Designing a minibinder against redox-active disulfide protein 2

The target is redox-active disulfide protein 2 from a Heimdallarchaeota archaeon, possibly just one domain of it.

Target sequence: MIKEIEVFGPGCAKCKALKKSAEEAVEKLGWTHVKILYNTDMADVIQRGISATPALAVDGKVVLSGRYLPVNKLVALLQESE

Starting binder: SEERRNAAFALLTEWFLEEMAPKMSEEIRREFYRLYRAIMRNGGRVTKEQYEALIEFAKKVEKEA

Backbone model:
Amino acid sequence: MIKEIEVFGPGCAKCKALKKSAEEAVEKLGWTHVKILYNTDMADVIQRGISATPALAVDGKVVLSGRYLPVNKLVALLQESE
Amino acid sequence: SEERRNAAFALLTEWFLEEMAPKMSEEIRREFYRLYRAIMRNGGRVTKEQYEALIEFAKKVEKEA
């Protein structure tokens, strides 16, 4: 069971869009216990091995890097990560 | 790995120049360019020591922001 989704980036437009897509995807899935975190600490992002932002991790595992996904594709990605 | 360190340099450079440099002191901007030039002198290959310096630089920038 997924407990946490973390979105990474410095706060650019694509980063905010990915965060919004993650919120909507979790809502569509009915996952009321999932926390959505937004990490803008670029030193931490780089140390995590992230090479491009925006990025998204599911329970600490990066599954998306360097691009945004719309809600429906993000739903599919999250279900694959379950 | 060298590939991971090079990618970190590219991401930090983009972030710093696009988002942070206008907000920073001249001293911090000069520090960035010293790091940048040293790496480029090495053909764009980032050593472990340089990678650690880039991480410490990013932390300094975040603290000053």

All structures and binding effects here were computed, not measured, and may be mistaken.

Round 1. Swapping Lys59 to Leu, in the binder's third helix, made the modelled interaction weaker. The lysine had only grazed the target's Ala43 and Gln47, yet with leucine the binder could not be placed reliably. Such light contact did not explain the loss, though a partly exposed position may suit a charged side chain better than a greasy one.

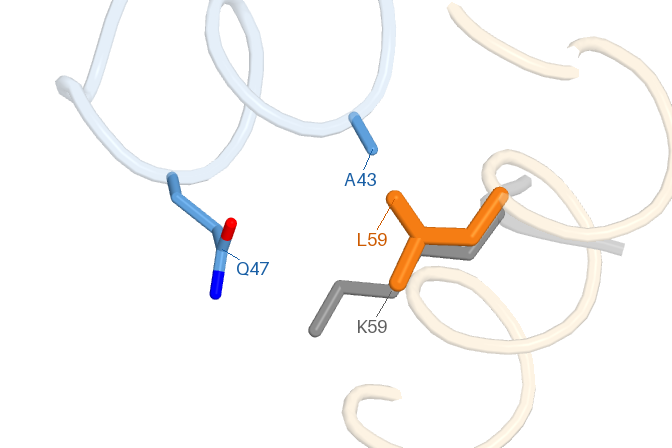
The binder's Lys59 to Leu swap near the target's Ala43 and Gln47, with the old side chain gray, the new one orange and target residues blue. The close-ups each come from a single predicted structure, whose polar contacts are dashed; the text counts only contacts that most of the models share.

Round 2. Val46 to Ala, in a binder loop, came out ahead in the prediction and became the baseline. Neither side chain kept in touch with the target, but the binder's Leu11 picked up a contact with the target's Ile50. Any benefit was probably indirect, perhaps a small shift in how the helices sat.

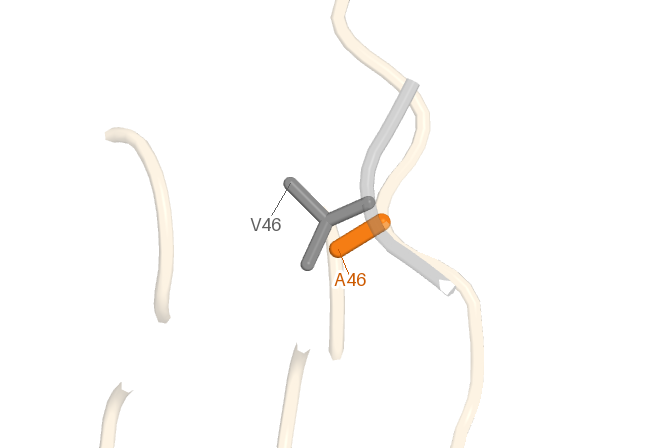
The binder's Val46 to Ala swap, with no target residue near enough to draw.

Round 3. Ile55 to Phe, in the binder's third helix, was expected to hurt badly. The isoleucine had rested against Ile46 and Gln47 on a target helix, and phenylalanine left no trustworthy model of the complex. Both are hydrophobic, so the likely problem was shape: a broad, rigid ring may not fit where a compact branched chain did.

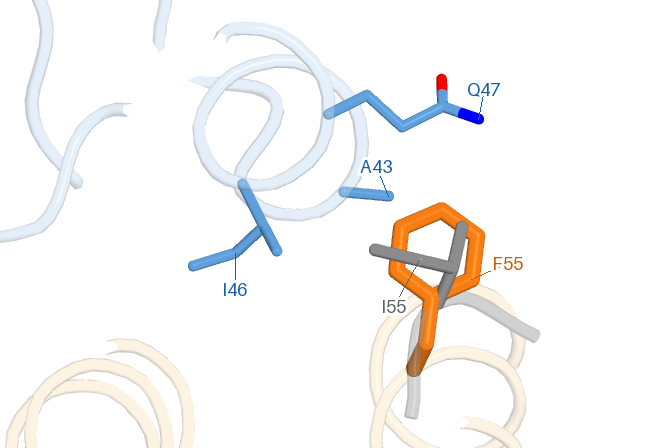
The binder's Ile55 to Phe swap beside the target's Ala43, Ile46 and Gln47.

Round 4. With Ala58 to Ile, one turn further along that binder helix, the modelled interaction got much weaker. Alanine's methyl group had sat against the target's Ala43, whereas the isoleucine version found no convincing way to dock. Two facing alanines let helices approach closely, and extra bulk may have disturbed that fit.

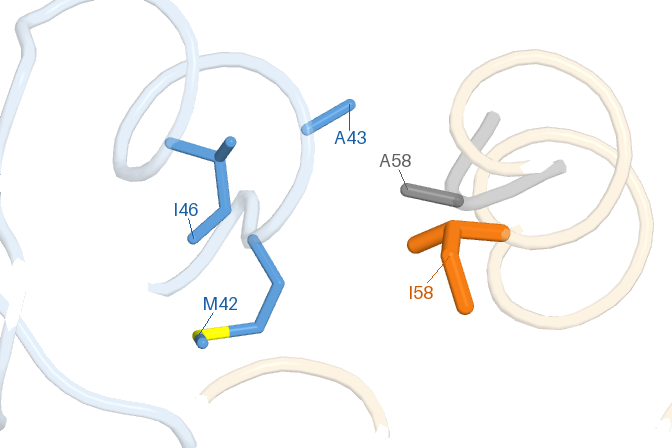
The binder's Ala58 to Ile swap next to the target's Met42, Ala43 and Ile46.

Round 5. Two binder swaps, Trp15 to Phe and Glu62 to Asn, together fell far behind in the prediction. Trp15, in the first helix, had lain against the target's Pro10 and Met42. Glu62, near the end of the third, had touched the target's Asp41 and Met42. With both replaced, the binder's position became uncertain. A smaller ring or a shorter polar side chain could each have lost reach, and the blame could not be divided.

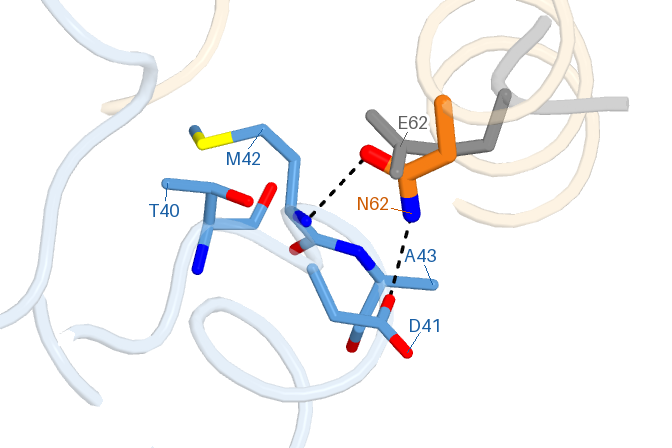
The binder's Glu62 to Asn swap with the target's Thr40, Asp41, Met42 and Ala43.

Round 6. Glu14 to Lys and Glu62 to Gln were jointly expected to help, and both entered the baseline. Binder position 14, in the first helix, had no lasting target contact before or after. Glu62 had held a negative charge close to the target's negative Asp41. Glutamine, neutral and about as long, kept the packing on the target's Asp41 and Met42 and hydrogen-bonded to the backbone of Thr40 and Met42. That offered a plausible explanation, although a contribution from Lys14 could not be excluded.

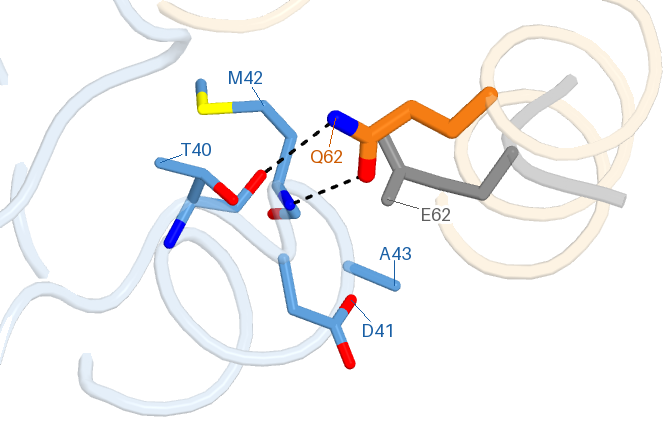
The binder's Glu62 to Gln swap with the target's Thr40, Asp41, Met42 and Ala43.

Round 7. The binder pair Ala7 to His and Ala58 to Ser weakened the modelled interaction. In the first helix, histidine touched the target's Ser51 just as alanine had. Ser58 only brushed the target's Met42 and Ala43, where alanine had nestled against Ala43. Elsewhere, the binder's Tyr51 reached the target's Ile46, while its Leu11 lost the target's Ala52. A polar hydroxyl may have suited the nonpolar patch poorly, but the histidine could also have been responsible.

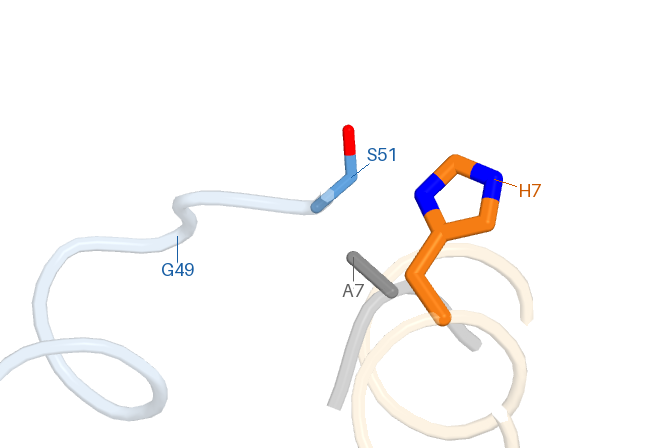
The binder's Ala7 to His swap near the target's Gly49 and Ser51.

Round 8. Ala8 to Met, in the binder's first helix, landed far behind in the prediction. Alanine had made only glancing contact with the target's Ile46, and methionine gave no dependable binding arrangement. What looked like spare room may have been too little for a long side chain.

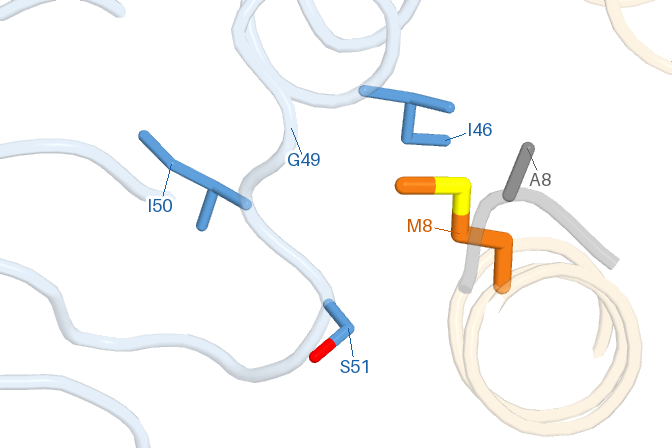
The binder's Ala8 to Met swap among the target's Ile46, Gly49, Ile50 and Ser51.

Round 9. Trimming the binder's Gln62 to Ala was expected to hurt. The hydrogen bonds to the target's Thr40 and Met42 backbone disappeared, as did the packing on Asp41 and Met42, and the binder's Leu11 slipped off the target's Ala52. Alanine is also uncharged, so this suggested that glutamine offered more than relief from repulsion: its reach and amide group seemed to count too.

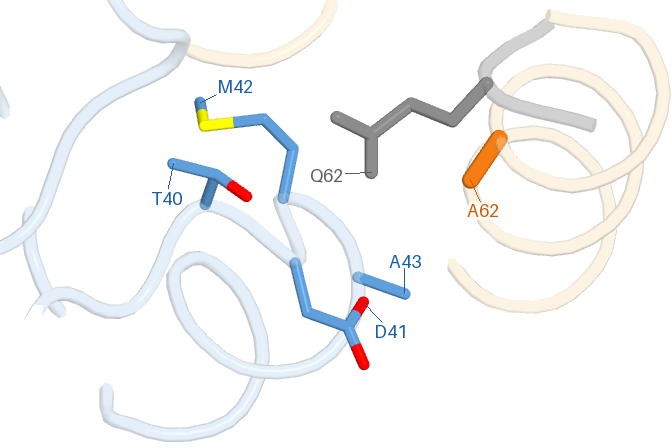
The binder's Gln62 to Ala swap with the target's Thr40, Asp41, Met42 and Ala43.

Round 10. The modelled interaction got far weaker when the binder went from Trp15 to Glu. The large ring had covered the target's Pro10 and Met42, and without it no credible complex emerged. Proline and methionine offer nonpolar surfaces that a charged carboxylate covers poorly. Made alone, this swap pointed to the tryptophan as an anchor.

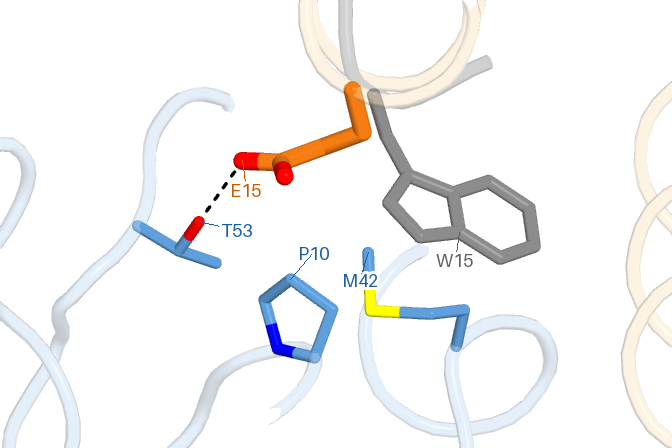
The binder's Trp15 to Glu swap facing the target's Pro10, Met42 and Thr53.

Round 11. Leu54 to Ile, in the binder's third helix, strengthened the modelled interaction and was carried into the baseline. Leucine had made no consistent target contact, while isoleucine settled against the target's Ile46. The binder's Leu12 gave up its own packing on that residue. The two isomers differ only in where they branch, so the gain probably came from a better-shaped hydrophobic fit.

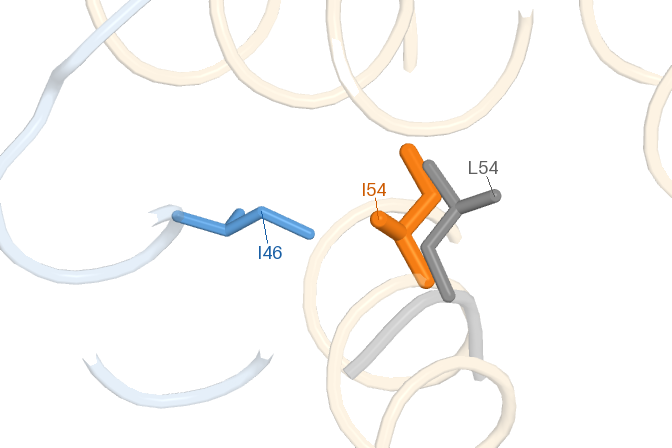
The binder's Leu54 to Ile swap beside the target's Ile46.

Round 12. Leu12 to Phe, in the binder's first helix, came out behind in the prediction. Leucine now only skimmed the target's Ile46. Phenylalanine leaned firmly on it, but the binder's Ile54 lost its hold there. The two positions appeared to compete for one surface, with Ile54 the better partner.

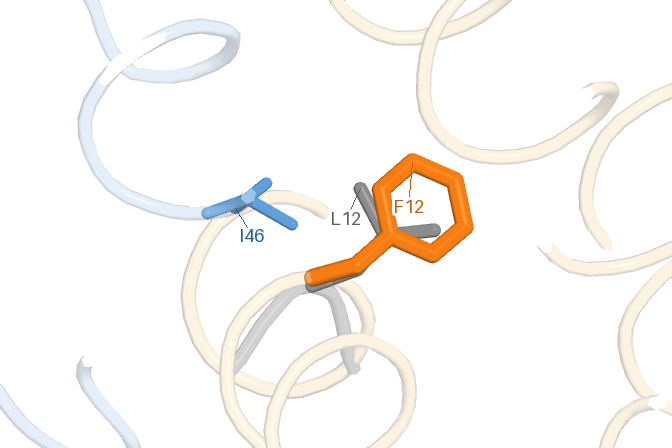
The binder's Leu12 to Phe swap beside the target's Ile46.

Round 13. Combining Glu19 to His with Ala58 to Ile was expected to hurt. In the binder's first helix, Glu19 had scarcely reached the target's Cys12, while histidine met both Pro10 and Cys12. Ile58 docked this time, spreading from the target's Ala43 onto Met42 and Ile46, and the binder's Tyr51 also reached Ile46. However, the binder's Ile54 lost the target's Ile46, Leu11 lost the target's Ala52, and Gln62 traded its hydrogen bond to the target's Thr40 backbone for one to Asp41. The new contacts seemingly displaced better ones, though neither swap was isolated on this baseline.

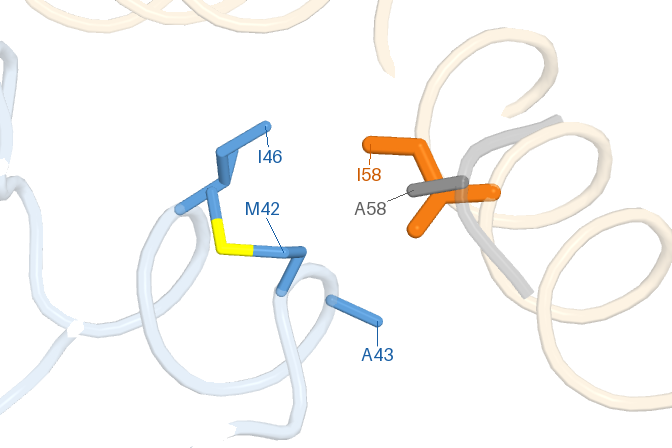
The binder's Ala58 to Ile swap against the target's Met42, Ala43 and Ile46.

Round 14. Going smaller at the same binder positions, with Glu19 to Ala and Ala58 to Gly, left the design far behind in the prediction. Ala19 touched the target's Pro10, but Gly58 barely met the target's Met42 and Ala43. The binder's Trp15 gained the target's Gly9, Thr40 and Asp41. Meanwhile, the binder's Leu11, Lys59 and Gln62 lost, respectively, the target's Met42, Ala43 and the Thr40 backbone bond. Glycine removes the packing methyl and tends to loosen helices, which may explain the rearrangement, although Ala19 could have shared the blame.

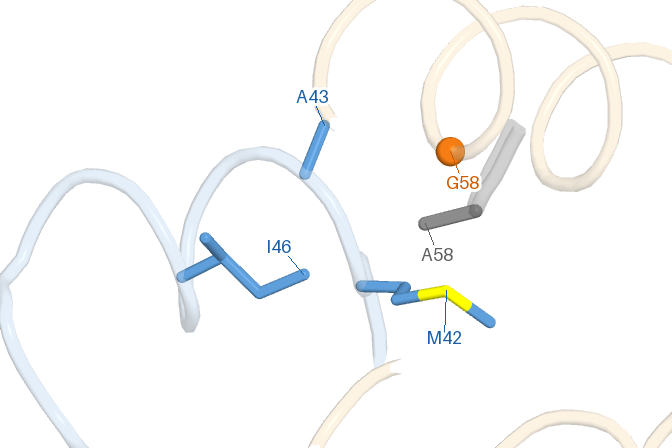
The binder's Ala58 to Gly swap opposite the target's Met42, Ala43 and Ile46.

Round 15. Glu52 to Asn, in the binder's third helix, left the modelled interaction about the same, and the baseline kept its glutamate. Neither residue engaged the target steadily, which probably explains why removing this charge mattered so little.

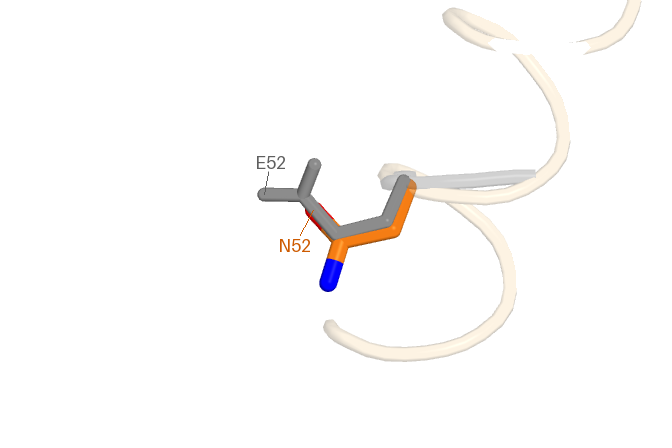
The binder's Glu52 to Asn swap, with no target residue within drawing range.

Round 16. Ala8 to Met, repeated on the newer baseline, was again expected to hurt severely. This time the methionine could be seen against the target's Ile46 and Gly49, where alanine had hardly touched Ile46. The binder's Leu12 regained the target's Ile46 while Ile54 lost it, Leu11 lost the target's Ala52, and Gln62 shifted its packing from the target's Met42 to Asp41. The long side chain appeared to push the rest of the interface out of register.

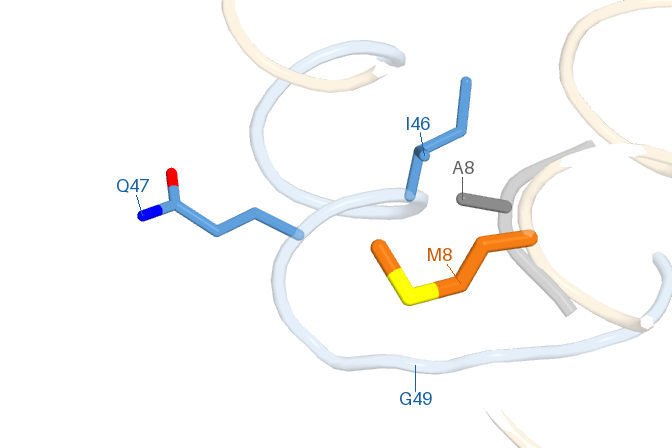
The binder's Ala8 to Met swap near the target's Ile46, Gln47 and Gly49.

The best design was the round 11 baseline, carrying Glu14 to Lys, Val46 to Ala, Leu54 to Ile and Glu62 to Gln. It came out far ahead of the start in the prediction, with a confidently modelled interface.

Final binder: SEERRNAAFALLTKWFLEEMAPKMSEEIRREFYRLYRAIMRNGGRATKEQYEAIIEFAKKVQKEA

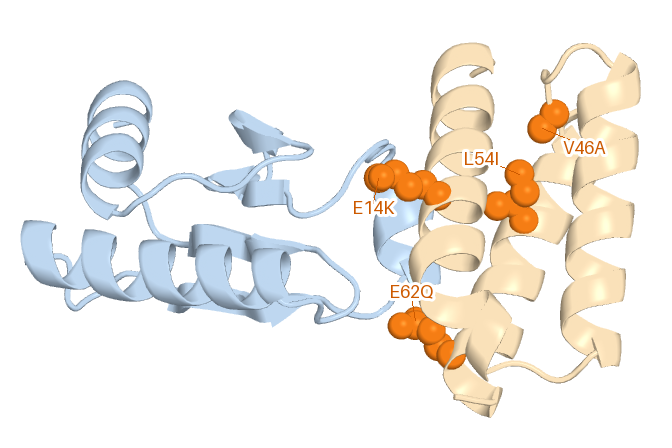
The whole final complex, with the target pale blue, the binder pale orange and the side chains that differ from the start as orange spheres.

For this target, the predictions favored a closely fitted hydrophobic face built from the binder's first and third helices. Binder Leu11, never swapped, lay across the target's Met42, Ile46 and the loop from Ile50 to Thr53. The large aromatic Trp15 covered the target's Pro10 and Met42, and compact isoleucines at binder positions 54 and 55 met the target's Ile46. At the edges, the models favored a long, neutral amide at binder position 62, bonding to the target's backbone beside Asp41, and Lys59 over leucine next to the target's Ala43. The binder's Arg4, also untested, hydrogen-bonded to the target's Gln47 backbone.

The predictions also favored keeping alanine at binder positions 8 and 58: methionine at 8 fared badly, and every design with a larger, smaller or more polar residue at 58 fell behind. They argued against phenylalanine at binder positions 12 and 55, glutamate at 15 and, less certainly, a negative charge facing the target's Asp41. Added bulk that made new contacts while dislodging existing ones was repeatedly predicted to be a poor trade.